# Side-chain edits in a minibinder against a response regulatory domain

The site on this response regulatory domain-containing protein from Alphaproteobacteria posed a mixed chemical problem. A patch of leucine, isoleucine, methionine and proline lay between acidic side chains and loops bearing lysine and arginine, so a binder had to cover nonpolar surface while accommodating charges of both signs.

Target sequence: MTERRRSRPPLILVVDDEAPLRMLAADIFEDAGYEVIAAASGPEALVLLNTRSDVRAVVTDVQMPGDPDGLGLARAFRERCPDCAIVVVSGRALPSAQELAADAAFMAKPYDTREIVATVDRLLAPTA

Starting design, a 64-residue helical minibinder: MKKSREATEILLEMFLVKMKVNLSSKRKKRKLRKVAEEIEKKEPEYSPEFRKRVKILMKILDEQ

All structures and outcomes were computed, and none was measured in an assay. Each mutant was made from and compared with the template, meaning the best design up to that point. Edits always refer to the binder.

## 1. L11→Q and L12→M

The binder bearing L11→Q and L12→M was predicted to engage the target more tightly than the starting design, and became the template. In helix 1, Q11 gave up leucine's contact with target K109, kept those with L21, P110 and Y111, and hydrogen-bonded to the Y111 backbone. M12 extended beyond target P20 and L21 to E18 and L24. Either the polar anchor or the longer reach could have helped.

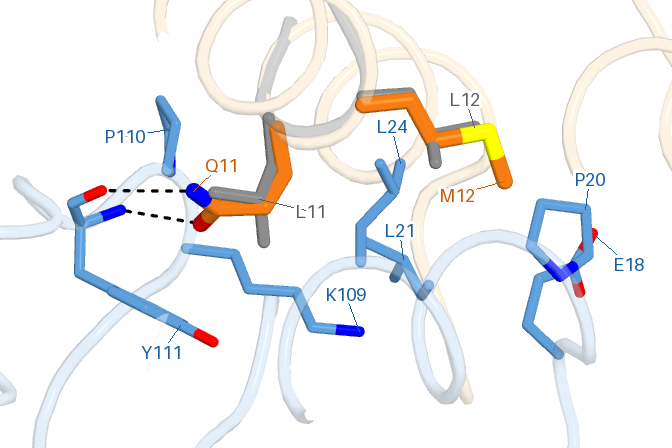
L11→Q and L12→M near target L21, L24 and Y111, with old side chains gray, new ones orange and target residues blue. Each close-up shows one of several predicted models, with close polar atoms joined by dashes; the text goes by what most predictions agree on, which may be fewer bonds.

## 2. M12→Q and Y46→I

For modelled binding, M12→Q with Y46→I was highly detrimental, and the template stood. No reliable complex emerged. Glutamine put a polar amide where methionine had covered the target's leucines, while isoleucine could not supply the hydrogen bond from binder loop residue Y46 to target E18.

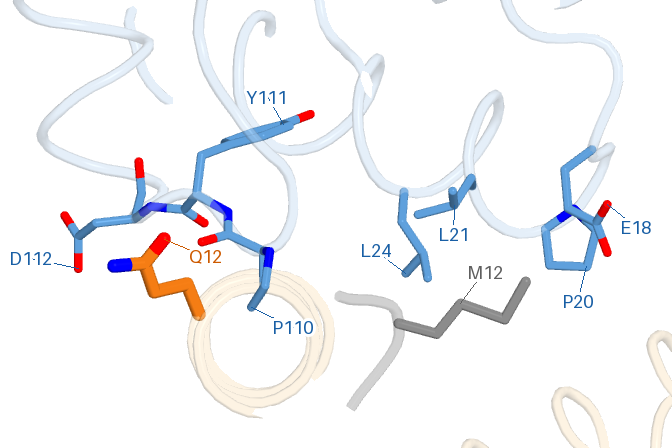
M12→Q, laid onto the earlier pose, near target P20, L21 and L24.

## 3. Q11→K and Y46→F

Q11→K with Y46→F was expected to weaken binding greatly and was dropped. The binder's placement became uncertain. Lysine replaced the amide bonded to the target Y111 backbone with a positive charge near target K109, and phenylalanine lacked the hydroxyl for target E18. Either change might have been responsible.

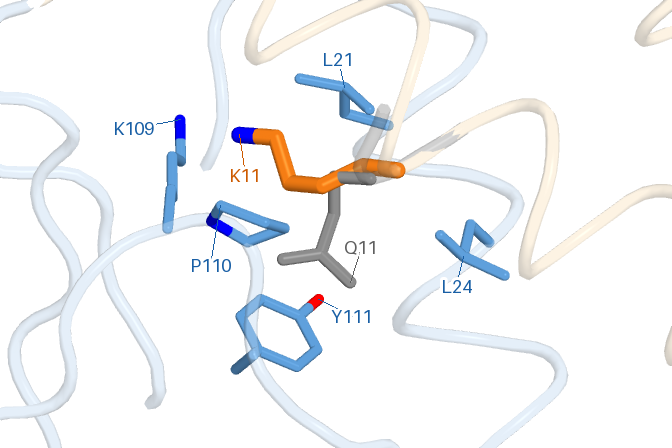
Q11→K near target K109, P110 and Y111.

## 4. L16→F and I39→T

The mutant carrying L16→F and I39→T was predicted to bind less tightly than the template and was discarded. Binder L16 had rested on target L24, and I39, in helix 2, on target P20. Both replacements only grazed those partners, suggesting that a rigid ring and a small polar group fitted poorly.

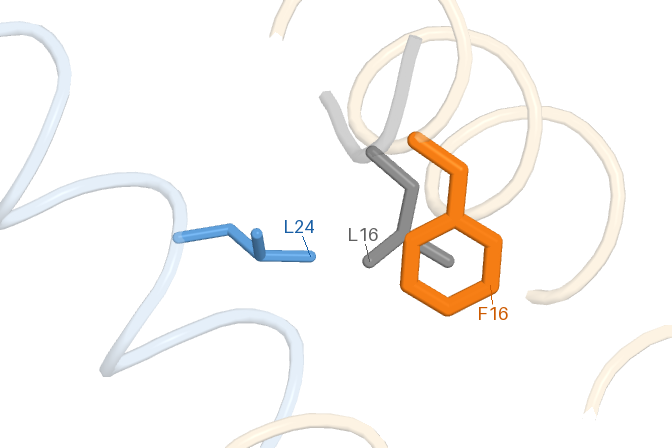
L16→F beside target L24.

## 5. R5→L and A7→E

R5→L with A7→E was roughly neutral for predicted binding, so the template was kept. Neither residue at position 5 touched the target consistently. E7 retained alanine's contact with target K109 and added G91. Binder K42 also formed a salt bridge with target E18, and binder E45 no longer lay near that like charge. The contacts did not explain why these changes brought no gain.

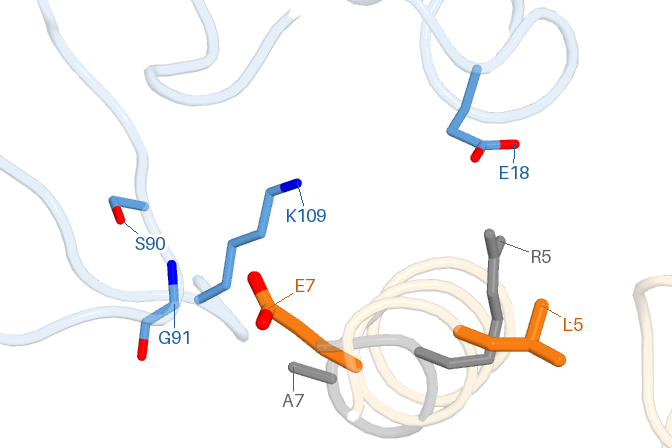
R5→L and A7→E near target E18, G91 and K109.

## 6. S4→E and K18→R

S4→E with K18→R was expected to improve binding, and both edits entered the template. The original helix 1 residues had scarcely reached the target. E4 now met target Q63 and formed a salt bridge with R92, while R18 paired with target D27 and D31 and lay against I28 and T113. Complementary charges at both ends of the nonpolar patch probably helped, although their shares were not separated.

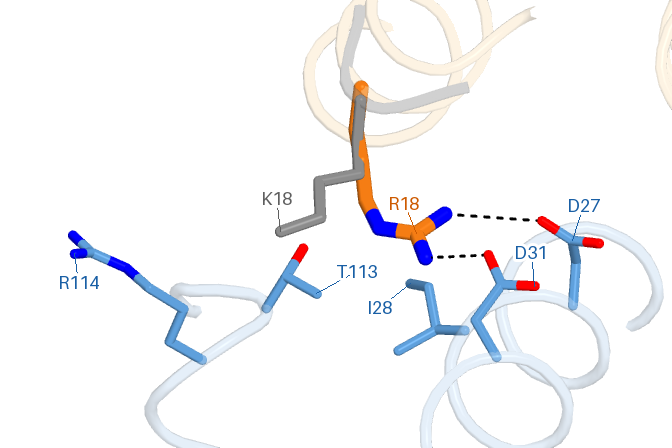
K18→R near target D27, I28, D31 and T113.

## 7. F15→M

The binder bearing F15→M was predicted to hold the target more tightly than the template, and replaced it. Methionine preserved the ring's contacts with target L21, L24, A25, I28 and Y111 and added T113, although binder M19 lost touch with target L24. This edit was made alone, and a flexible chain presumably followed the pocket better than a flat ring.

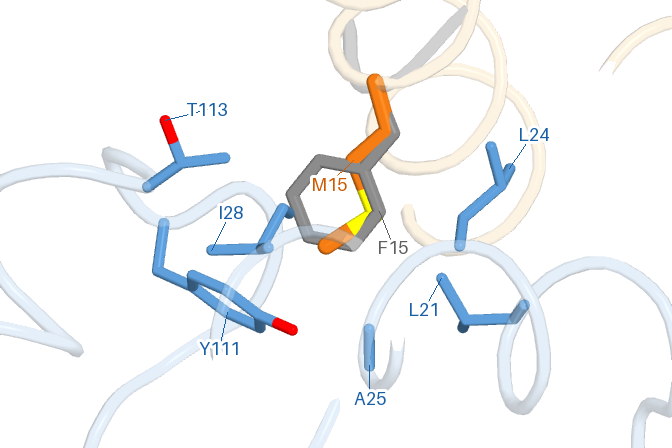
F15→M among target L21, L24, I28, Y111 and T113.

## 8. E4→Y and E38→V

In terms of computed binding, E4→Y with E38→V was detrimental, and neither was retained. Tyrosine still lay against target R92 but lost the salt bridge and the contacts with Q63 and G91. Valine touched target P20 as glutamate had, making position 4 the likelier cause.

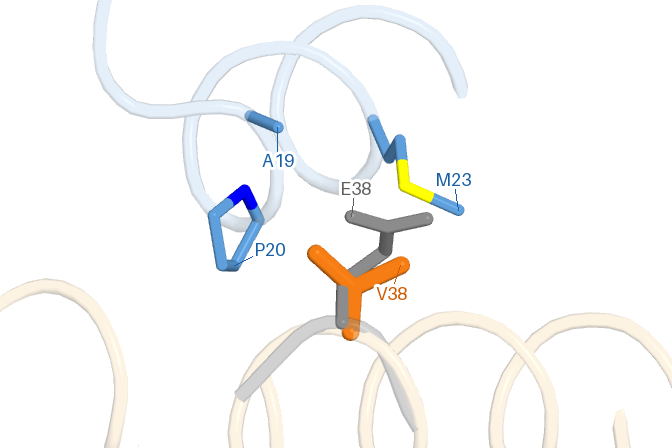
E38→V near target A19, P20 and M23.

## 9. A7→I and R18→T

A7→I with R18→T was expected to weaken binding, leaving the template unchanged. Threonine hydrogen-bonded to target T113 but gave up arginine's salt bridge to D31 and contact with I28. I7 met target K109 as alanine had, while binder T8 lost its hydrogen bond to that lysine. The new bond apparently did not offset these losses.

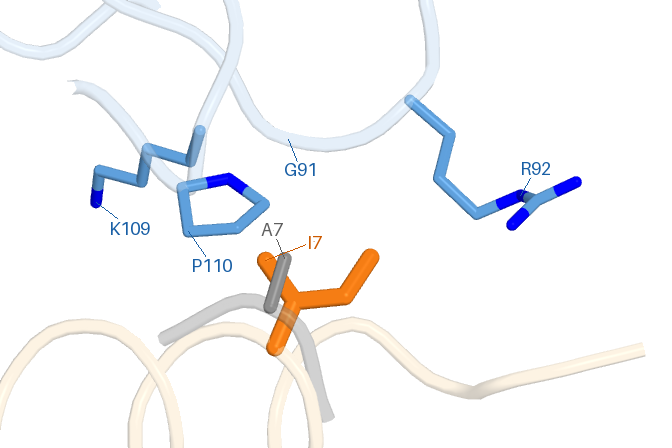
A7→I near target G91, K109 and P110.

## 10. E4→I, A7→P and Y46→M

The mutant combining E4→I, A7→P and Y46→M was predicted to engage the target less tightly than the template and was set aside. I4 and M46 made no consistent contact, forfeiting the salt bridge to target R92 and the hydrogen bond to target E18. P7 still touched target K109, though proline may have strained helix 1.

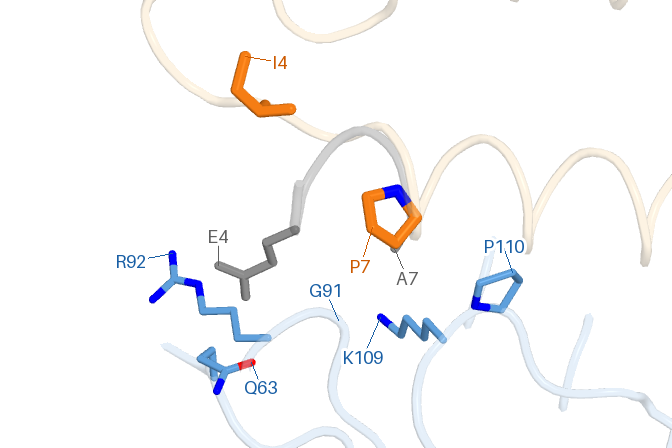
E4→I and A7→P near target Q63, R92 and K109.

## 11. M14→I, P48→L and I56→A

For predicted binding, M14→I, P48→L and I56→A together were about neutral, and were not carried forward. Like methionine, I14 only brushed target P110 and Y111, adding a faint contact with T113. Positions 48 and 56, in helix 3, had no stable target contact before or after, consistent with a peripheral role.

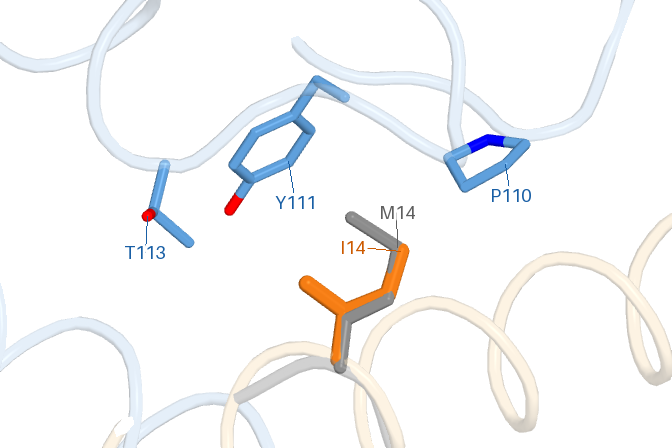
M14→I near target P110, Y111 and T113.

## 12. V35→W

V35→W was expected to weaken binding, so valine stayed. It had nestled against target P20, M23 and L24. Tryptophan hydrogen-bonded to the P20 backbone but lost M23, and binder T8 lost its bond to target K109. The indole was probably too bulky and shifted the fit.

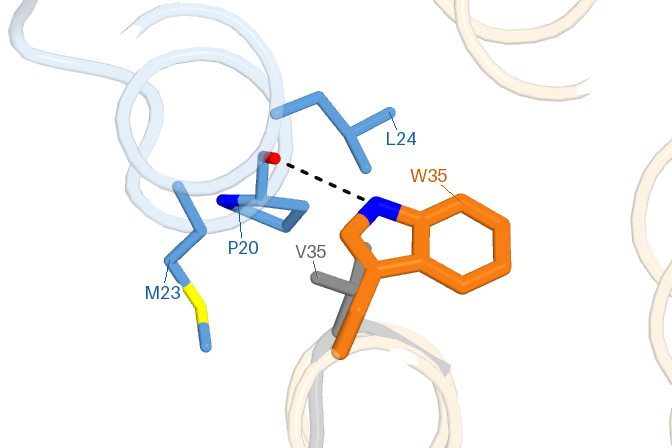
V35→W against target P20, M23 and L24.

## 13. A7→I, M12→K and K31→F

The binder bearing A7→I, M12→K and K31→F was predicted to bind far less tightly than the template and was rejected. No dependable arrangement was obtained. K12 brought charge to the nonpolar patch, and F31 could not form lysine's salt bridges to target D27 and E30. A7→I had appeared in mutant 9 with a milder loss, casting more suspicion on the other edits.

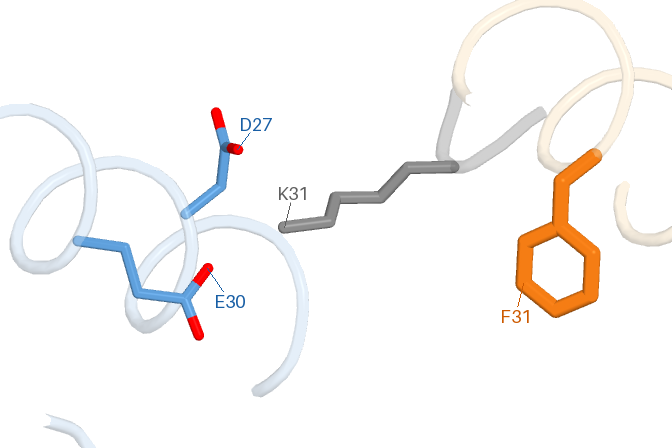
K31→F, laid onto the earlier pose, near target D27 and E30.

## 14. M12→E and L16→V

M12→E with L16→V was strongly detrimental to modelled binding and was abandoned. The complex was again poorly defined. Glutamate would have faced target P20, L21 and L24 with acidic E18 nearby, and valine offered less reach toward L24. Every polar replacement of M12 so far had accompanied a large loss, though never as a lone edit.

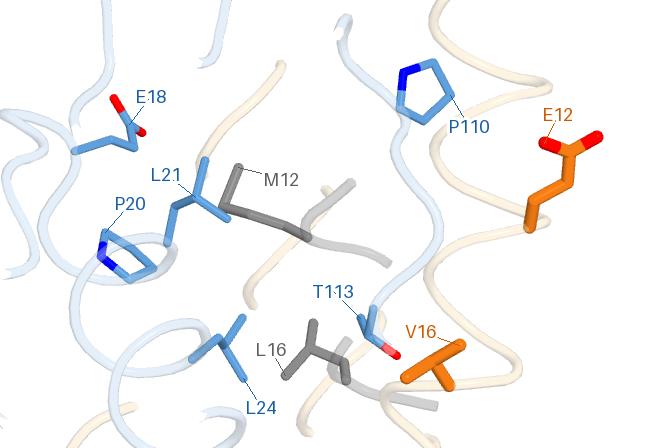
M12→E and L16→V, laid onto the earlier pose, near target E18, L21 and L24.

## 15. V35→A and M58→R

V35→A with M58→R was expected to weaken binding severely, and the template remained. The binder had no well-defined position. Alanine was plausibly too small to cover target P20, M23 and L24. M58, in helix 3, had no steady target contact, but arginine there could have disturbed the binder's fold.

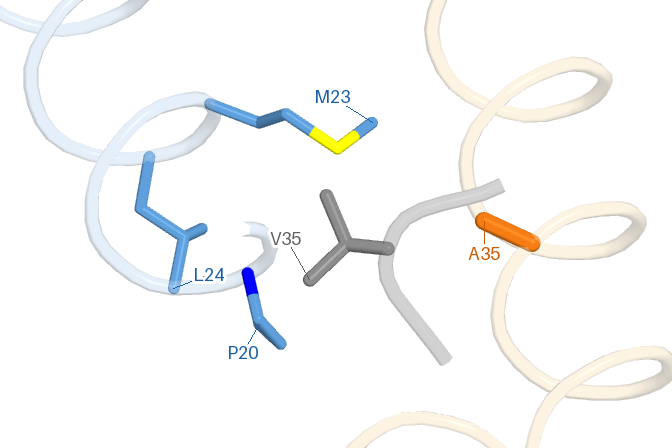
V35→A, laid onto the earlier pose, near target P20, M23 and L24.

## 16. E38→Q and I39→S

The mutant with E38→Q and I39→S was predicted to engage the target much less tightly than the template and was not kept. Q38 retained contact with target P20 and added A19, whereas S39 hardly reached the proline that isoleucine had covered. Together with mutant 4, this suggested that small polar residues suited position 39 poorly.

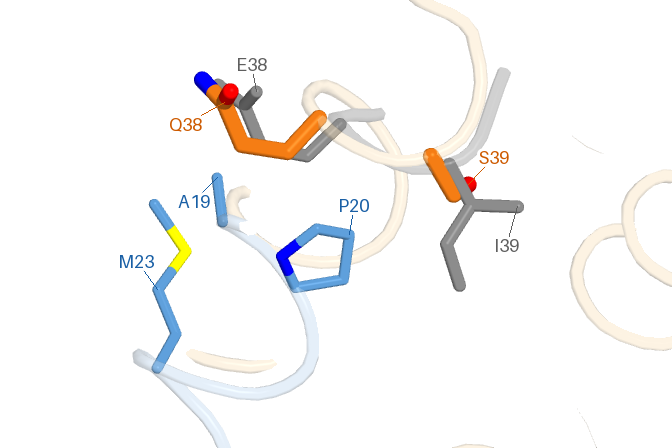
E38→Q and I39→S near target A19, P20 and M23.

## 17. V35→I, I39→L and E43→F

For computed binding, V35→I, I39→L and E43→F together were beneficial, and this mutant became the template. I35 kept valine's partners, target P20, M23 and L24, and L39 stayed on P20. Position 43 made no consistent target contact either way, while binder K42 gained packing against target E18. A snugger fit was plausible, but the largely unchanged contacts did not single out a cause.

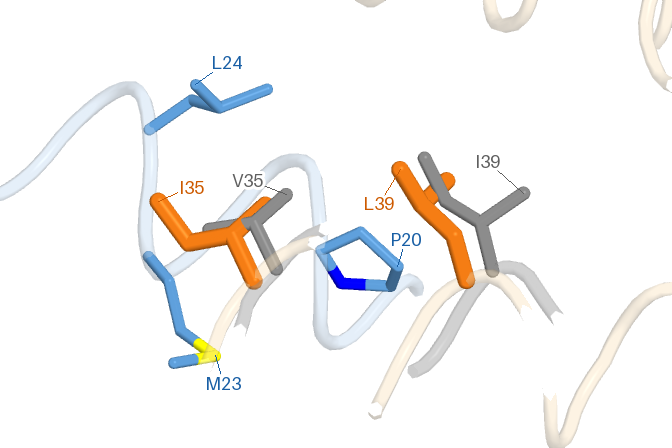
V35→I and I39→L against target P20, M23 and L24.

## Final design

Mutant 17 was the best design overall, with a confidently modelled interface and predicted binding far better than at the start. It carried S4→E, L11→Q, L12→M, F15→M, K18→R, V35→I, I39→L and E43→F.

Final sequence: MKKEREATEIQMEMMLVRMKVNLSSKRKKRKLRKIAEELEKKFPEYSPEFRKRVKILMKILDEQ

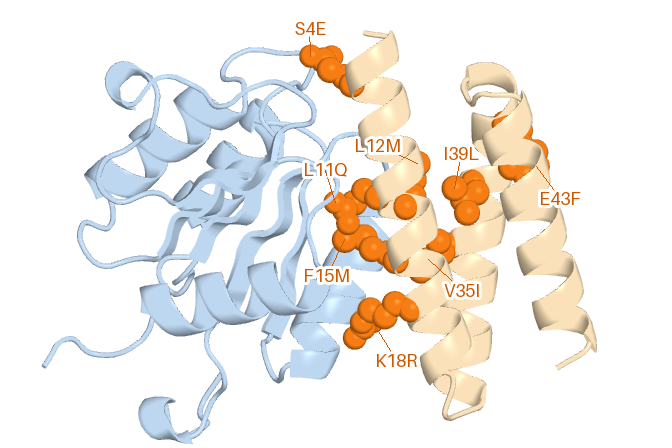
The final complex, with the target pale blue, the binder pale orange and side chains differing from the start as orange spheres.

## What the predictions favored

The predictions favored flexible or medium-sized nonpolar side chains over target P20, L21, M23, L24 and I28: binder M12, M15, L16, I35 and L39. Of these, only methionine at 15 was shown to help in isolation.

Around that core, they favored matched polar partners. Binder E4 paired with target R92, and binder R18, K28 and K31 with the acidic cluster of target D27, E30 and D31. Binder T8 bonded to target K109, Q11 to the target Y111 backbone, and K42 and Y46 to target E18.

Changes to avoid were polar or charged residues at binder position 12, very large or very small ones at 35, small polar ones at 39, and removal of the charge pairs or the Y46 hydroxyl. Apart from tryptophan at 35, these cautions were inferred from combined edits.